Interviewer: The target is a DUF4242 domain-containing protein: MTTQPFFMVYLENEKTPAFIHTTLDSAENEAKRLARIYKKKAFVLCSIKSFEINEFTISDCRPESDLPF

The starting binder is an antibody Fv: VH: EVQLVQSGAEVKKPGESLKISCKGSGYDPRNSVIGWVRQMPGKGLEWMGIIHLYYSLTRYSPSFQGQVTISADKSITTAYLQWSSLKASDTAMYYCARHKAPEGFDYWGQGTLVTVSS VL: DIVMTQTPLSSPVTLGQPASISCRSSQSLEDSDGEQLLSWLQQRPGQPPRLLIYDASNRFSGVPDRFSGSGAGTDFTLKISRVEAEDVGVYYCMQDKEVPFTFGGGTKVEIK

Folding the sequences together gives this model.
Amino acid sequence: MTTQPFFMVYLENEKTPAFIHTTLDSAENEAKRLARIYKKKAFVLCSIKSFEINEFTISDCRPESDLPF
Amino acid sequence: EVQLVQSGAEVKKPGESLKISCKGSGYDPRNSVIGWVRQMPGKGLEWMGIIHLYYSLTRYSPSFQGQVTISADKSITTAYLQWSSLKASDTAMYYCARHKAPEGFDYWGQGTLVTVSS
Amino acid sequence: DIVMTQTPLSSPVTLGQPASISCRSSQSLEDSDGEQLLSWLQQRPGQPPRLLIYDASNRFSGVPDRFSGSGAGTDFTLKISRVEAEDVGVYYCMQDKEVPFTFGGGTKVEIK
């Protein structure tokens, strides 16, 4: 799939990540900032896989009027 | 557009408590840190402390540690600066500003003038 | 604490002439990636500060190109290529590399 990764910053021993970064650079900048300010390890997390369920695909397989019979 | 709107000017007497606010709009509070800066009359800028709106984590300048309380209500994107007992030396302009990587303090509130006098 | 020292304290300038403001830090403001965690703020009379330059040299959105920043490590400079009347005010450098964040003492730019 061509889905682009997204990134999040996890600050050690804190709440789950909440903000989505669309670039690695953005996430790294935030992680470095939080680590400097709060003196805690900050992890950059990257999306690896996603799973989703699609709605039904409907295929009309009815024969045209010229079916042999 | 990012905006920080601070509560109005305050005239207080020594010993009174005070809580001033900084309401943000136009940005995601989950990636935002709000700082408080004091400017005494005719003086420069002094960083007082900072709070992350999502984590509610604070850091204080040593000069202000124990002198003020910084808090937040992330549900309304608002940070607060609070004194339990004001002193005349607390007379100053107080600014809030958003801190963001990599820009730093990119957007500032209009300021809240606090006057403490007998 | 990182001490920020600005010079000059006051810079009277003729309209249309350049101005140059120096900021020195007691410790390097360079991060591990070579970025300079130094910003420049402008405070016009009676107004809140506003961001001009971040990472020592990047102009913030909406800042005229007559403002430029340079420097690295411990020595930084803000330049105004042609001072306009609206540029009157006090300019501050600030570091956000380490808590406590610290400001320079300010440089007043005024029209001569």

Where do they meet?

Designer: The site includes a helical stretch of the target, carrying K32, R33, R36, I37 and Y38, along with loop residues E14 to F19 and strand residue L11. Numbering is sequential along each chain. Binder residues are marked heavy or light, and all others are the target's. The structures and binding changes here are computed predictions, not observations.

Interviewer: In the first round, does heavy R30L+N31H improve recognition? The arginine touches A18 and hydrogen-bonds to its backbone, while the asparagine rests against F19.

Designer: No, predicted recognition is about the same, so the starting design remains the baseline. Leucine keeps the A18 contact without the hydrogen bond. Histidine keeps F19 and adds a backbone hydrogen bond with R33, perhaps offsetting that loss.

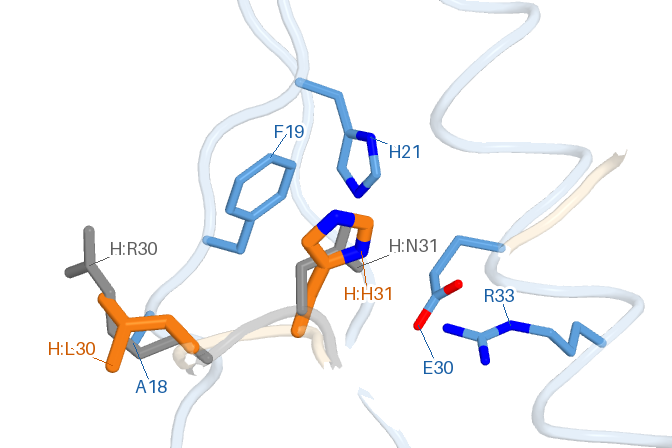
Heavy R30L+N31H near target A18, F19 and R33, with old side chains gray, new ones orange and target residues blue. The close-ups each come from a single predicted structure, whose polar contacts are dashed; the discussion ignores those that don't recur across predictions.

Interviewer: Heavy K100 only grazes R33, as light K97 does R36. Is heavy K100T + light K97Y tolerated without loss of affinity?

Designer: Yes, predicted affinity even improves, and this becomes the baseline. Threonine still hardly reaches R33, but tyrosine lies against R36 and makes a backbone hydrogen bond with it. That contact may help, as may removing lysines beside a positive helix; the round cannot separate the mutations.

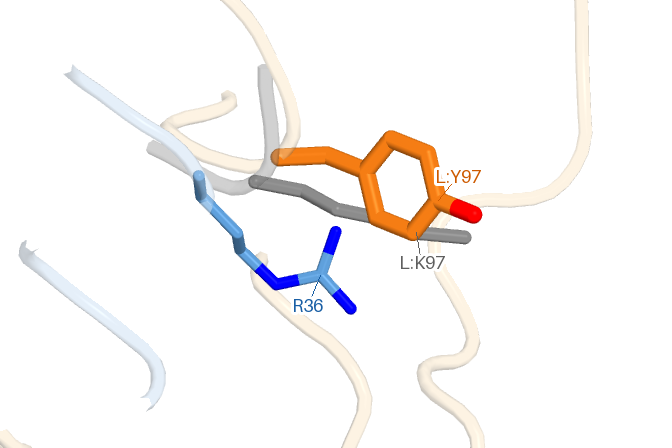
Light K97Y beside target R36.

Interviewer: How does heavy Y55V + light Y97N change binding? The heavy tyrosine contacts L11, E14 and K15, and the light one holds R36.

Designer: It erodes predicted binding. Valine reaches only E14, asparagine scarcely meets R36, and heavy Y54 loses its hydrogen bond to the T16 backbone. The smaller side chains probably cover too little surface.

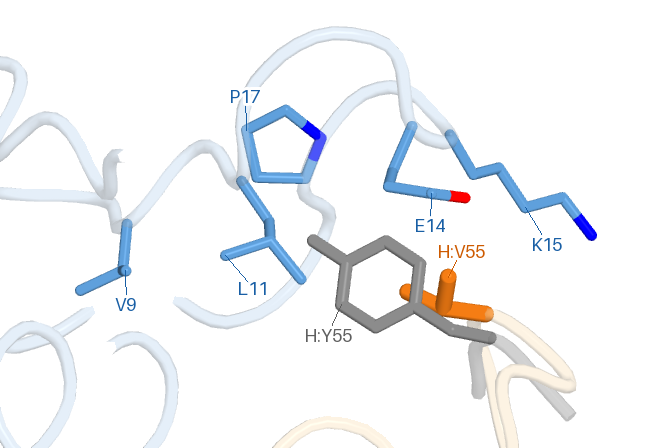
Heavy Y55V near target L11, E14 and K15.

Interviewer: Heavy H99 touches and hydrogen-bonds with R33, heavy A101 meets N29 and R33, and light L37 leans on R36. Would heavy H99Q+A101K + light L37D compromise the hold?

Designer: Yes, the modelled hold is far weaker. Glutamine touches R33 without the hydrogen bonds, aspartate finds no stable partner, and light D31 loses its salt bridge to K32. Lysine keeps alanine's contacts, but its positive charge may be unwelcome beside R33.

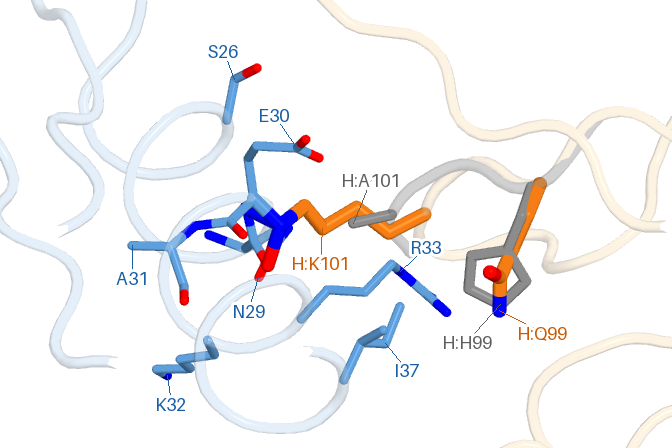
Heavy H99Q+A101K near target N29, K32 and R33.

Interviewer: Does heavy P102L + light V99M+F101L improve recognition? The proline brushes N29, and both light residues sit against I37.

Designer: No, predicted recognition worsens. Methionine still meets I37, but neither leucine makes a lasting contact, and light Y97 no longer lies against R36. Losing the phenylalanine ring may leave the hydrophobic I37 less well covered.

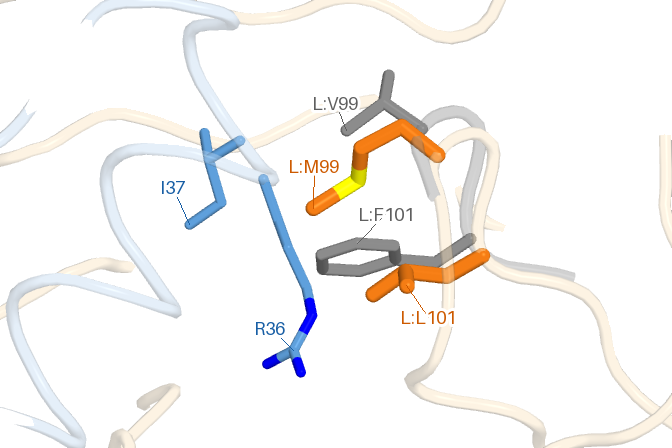
Light V99M+F101L near target R36 and I37.

Interviewer: Heavy D28 touches F19. Heavy Y54 contacts K15 and A18, with backbone-mediated hydrogen bonds to K15 and T16. Is heavy D28W+Y54R tolerated?

Designer: No, computed affinity falls. Arginine preserves the hydrogen bonds and the A18 contact but loses the packing against K15, whose charge may repel it. Tryptophan fails to settle on the target, although heavy P29 picks up F19.

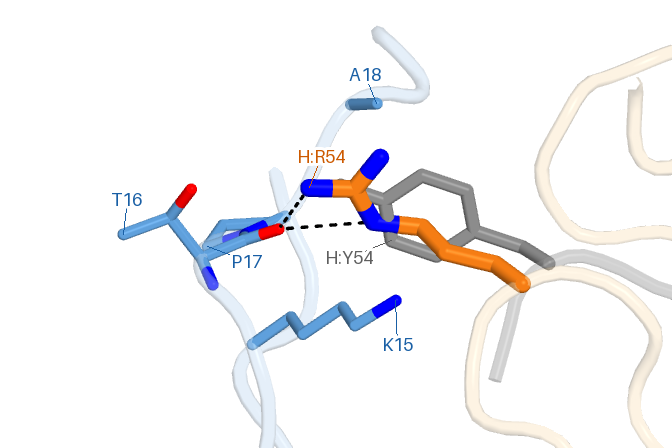
Heavy Y54R near target K15, T16 and A18.

Interviewer: What does heavy N31K+R59E+P102S do to binding? In the baseline, the asparagine meets F19 and E30, and the proline skims N29. The arginine lies against I37 and Y38, hydrogen-bonding to the I37 backbone.

Designer: It weakens predicted binding. Lysine keeps F19 and trades E30 for a backbone hydrogen bond with R33, while serine has no stable contact. Glutamate retains the packing but cannot donate arginine's hydrogen bond, a plausible part of the cost.

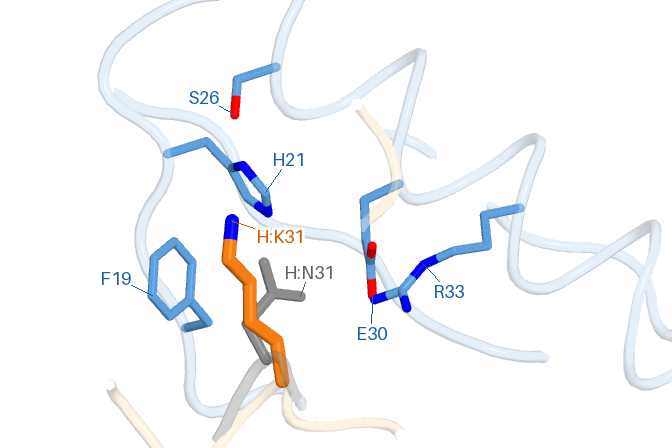
Heavy N31K near target F19, E30 and R33.

Interviewer: Heavy I50 touches I37, heavy Y55 covers L11, E14 and K15, and light D33 forms a salt bridge with K32. Would heavy I50Q+Y55E + light D33T compromise the hold?

Designer: Yes, severely, in the prediction. The binder's placement is too uncertain to describe new contacts. Giving up hydrophobic packing and a charge pair together may be the cause.

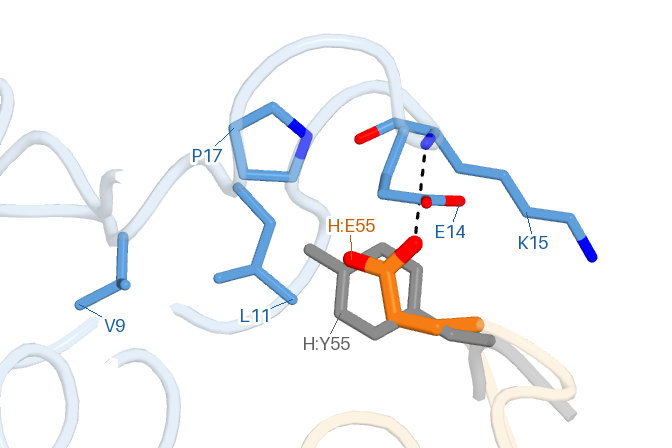
Heavy Y55E with target L11, E14 and K15.

Interviewer: Does heavy T58L+A101T improve recognition? The threonine just brushes Y38, and the alanine sits against N29 and R33.

Designer: No, modelled recognition declines. Leucine remains marginal at Y38. The new threonine adds E30 and heavy L57 gains K40, but the bridge from light D31 to K32 disappears. Extra bulk may shift the fit along the helix.

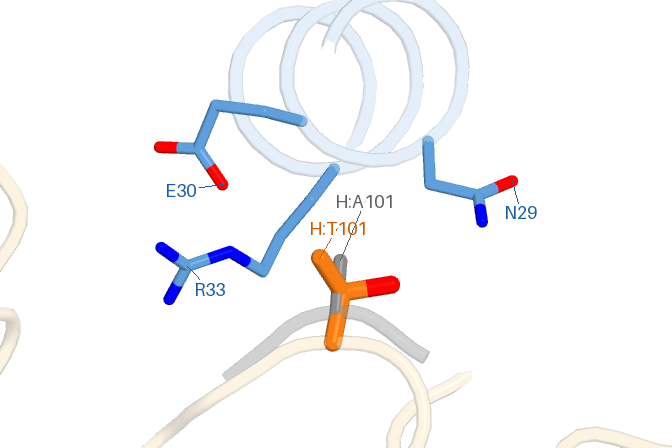
Heavy A101T near target N29, E30 and R33.

Interviewer: Is heavy D28H + light Y97D tolerated? The original aspartate meets F19, and the tyrosine has its packing and backbone hydrogen bond with R36.

Designer: No, predicted affinity drops. Histidine keeps F19, while the new aspartate hardly reaches R36. This suggests that an opposite charge on a short side chain cannot replace the ring's contact here.

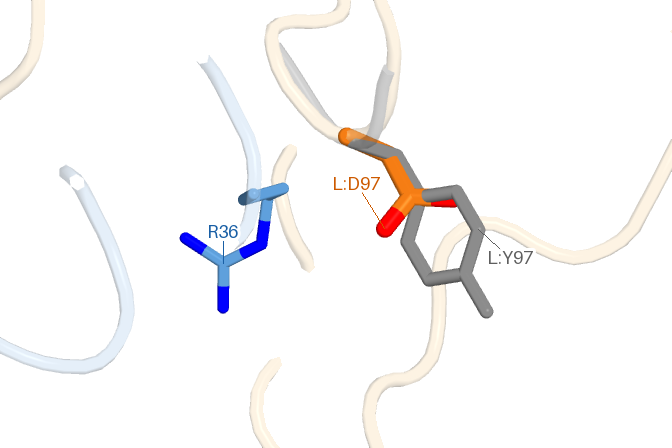
Light Y97D beside target R36.

Interviewer: How does heavy R30I+Y55F affect binding? The arginine touches A18 and bonds to its backbone; the tyrosine spans L11, E14 and K15.

Designer: Computed binding weakens. Isoleucine contacts P17 and F19 instead, and phenylalanine keeps tyrosine's partners while adding P17. The A18 bond was lost without apparent cost in the first round, so the missing hydroxyl or isoleucine's shape may matter, but the contacts don't settle it.

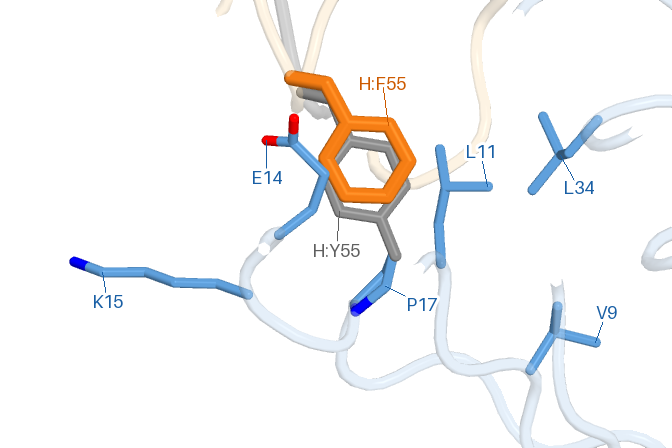
Heavy Y55F near target L11, E14, K15 and P17.

Interviewer: Would heavy D28G+Y55R + light D33N loosen the hold? The old residues engage, respectively, F19, the patch of L11, E14 and K15, and the charge of K32.

Designer: Yes, it is expected to loosen. Glycine loses F19, and neutral asparagine gives up the K32 salt bridge. Arginine contacts L11 and L34 and hydrogen-bonds to the V9 backbone, apparently without making up the difference.

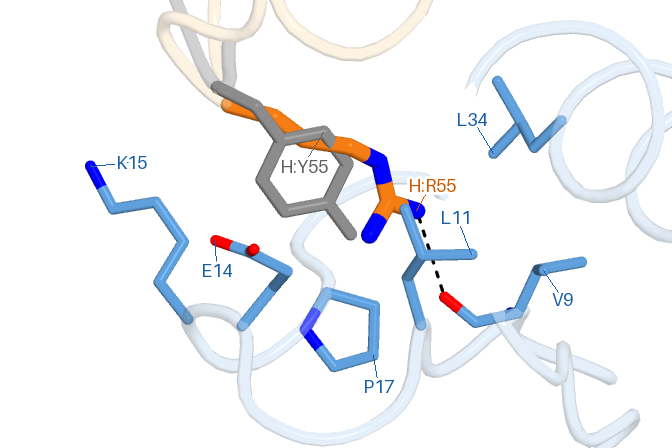
Heavy Y55R near target V9, L11 and L34.

Interviewer: Heavy H52 meets Y38 through packing and a backbone hydrogen bond, heavy Y55 covers its patch around E14, and light L37 touches R36. Does heavy H52V+Y55L + light L37D improve recognition?

Designer: No, predicted recognition is far worse. Valine preserves the Y38 contacts, and aspartate forms a salt bridge with R36. But leucine reaches only K15, and heavy Y54 loses its T16 bond and its packing against K15 and A18. A disrupted grip on the loop may outweigh the new bridge.

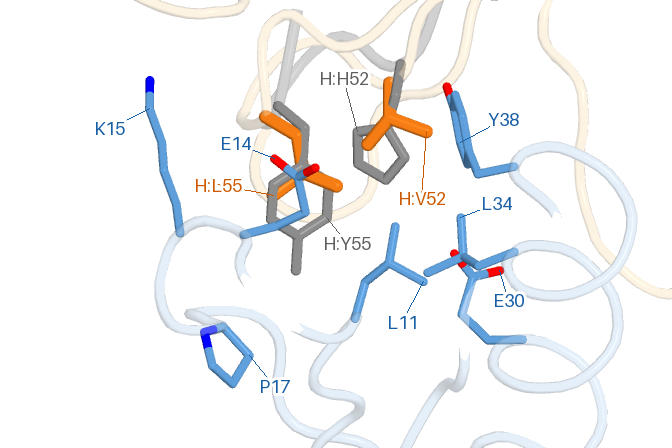
Heavy H52V+Y55L near target L11, K15 and Y38.

Interviewer: Is heavy Y55E+H99D+T100D tolerated? The tyrosine contacts L11, E14 and K15, while the histidine touches and hydrogen-bonds with R33, which the threonine only grazes.

Designer: Yes, predicted affinity is about unchanged, and the baseline stays. Glutamate bonds to the K15 backbone but sits near the like-charged E14. Heavy D100 has no stable contact, while heavy D99 and light D96 form salt bridges with R33. Those may balance the losses, which include the bridge from light D31 to K32.

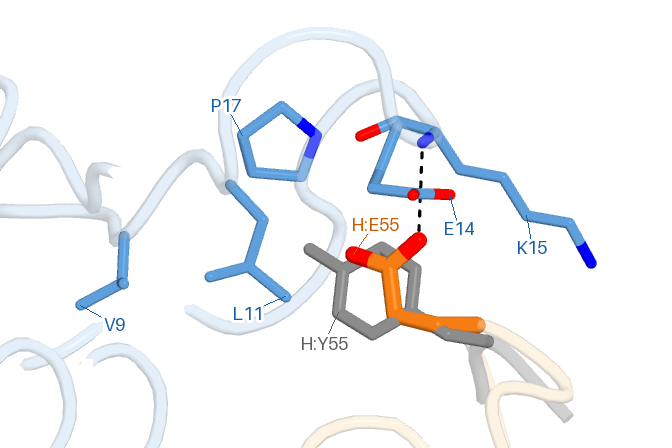
Heavy Y55E near target E14 and K15.

Interviewer: What does heavy T100S + light S32R do? The old residues make only glancing contact, with R33 and R36 respectively.

Designer: It leaves predicted binding much as it is and isn't carried forward. The new serine still skims R33, and arginine finds no lasting partner. Both positions seem peripheral.

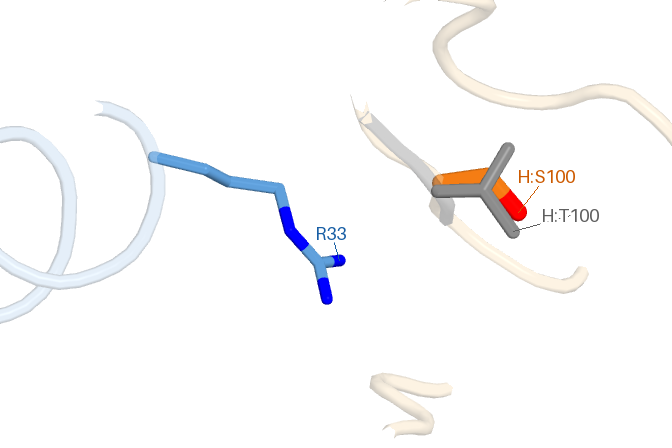
Heavy T100S beside target R33.

Interviewer: Heavy V33 rests against R33, while light E35 and light N58 have no stable target contact. Would heavy V33D + light E35D+N58T compromise the hold?

Designer: Unlikely; the predicted hold is far tighter, and this becomes the baseline. Heavy D33 forms a salt bridge with R33 and both touches and hydrogen-bonds to Y38. Light D35 bridges to K32, while light T58 stays unengaged. Well-placed acids facing the positive helix probably explain the gain, though no mutation is isolated.

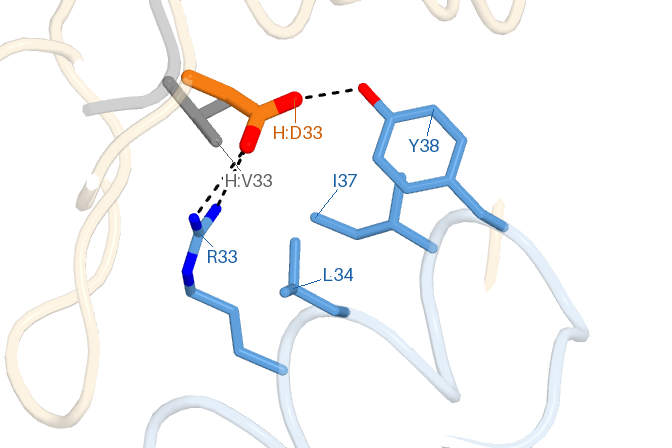
Heavy V33D near target R33 and Y38.

Interviewer: Which design comes out best overall?

Designer: The one carrying heavy V33D+K100T + light E35D+N58T+K97Y. It has a confidently modelled interface and is predicted to bind far better than the start. Its sequence is: VH: EVQLVQSGAEVKKPGESLKISCKGSGYDPRNSDIGWVRQMPGKGLEWMGIIHLYYSLTRYSPSFQGQVTISADKSITTAYLQWSSLKASDTAMYYCARHTAPEGFDYWGQGTLVTVSS VL: DIVMTQTPLSSPVTLGQPASISCRSSQSLEDSDGDQLLSWLQQRPGQPPRLLIYDASTRFSGVPDRFSGSGAGTDFTLKISRVEAEDVGVYYCMQDYEVPFTFGGGTKVEIK

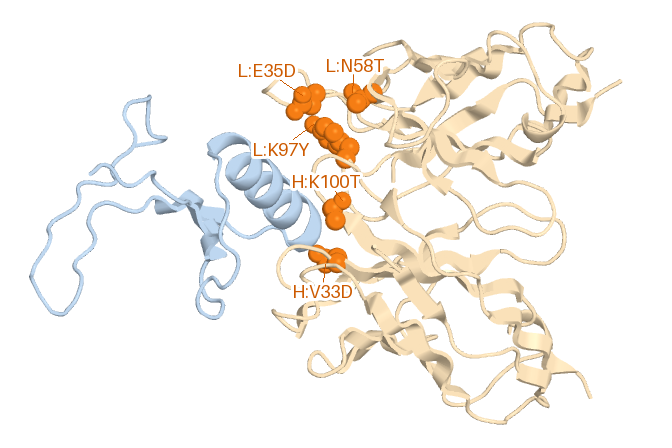
The whole final complex, with the target pale blue, the binder pale orange and side chains that differ from the start as orange spheres.

Interviewer: What does this target want from a binder?

Designer: The predictions favor aspartates that reach the helix's positive charges: heavy D33 for R33, light D31 for K32 and R36, and light D33 and light D35 for K32. Heavy H99 and a small heavy A101 complete the setting for R33. They also favor heavy T100 with light Y97 over the original lysines, although that tyrosine's R36 contact is not evident in the final complex.

I37 suits a hydrophobic surround of heavy I50, light V99 and light F101, with heavy R59 bonding to its backbone. Heavy H52 and heavy L57 hold Y38, and the tyrosines at heavy 54 and 55 cover the loop around K15.

The cautions come from combined mutations, so individual blame is uncertain. The predictions discourage adding bulk at heavy 101, shrinking light Y97 or light F101, and giving up bridges to K32. Replacing heavy Y55 breaks even only alongside new bridges to R33. Acids also need the right position: both designs with light L37D are predicted to bind far worse, even when that aspartate reaches R36.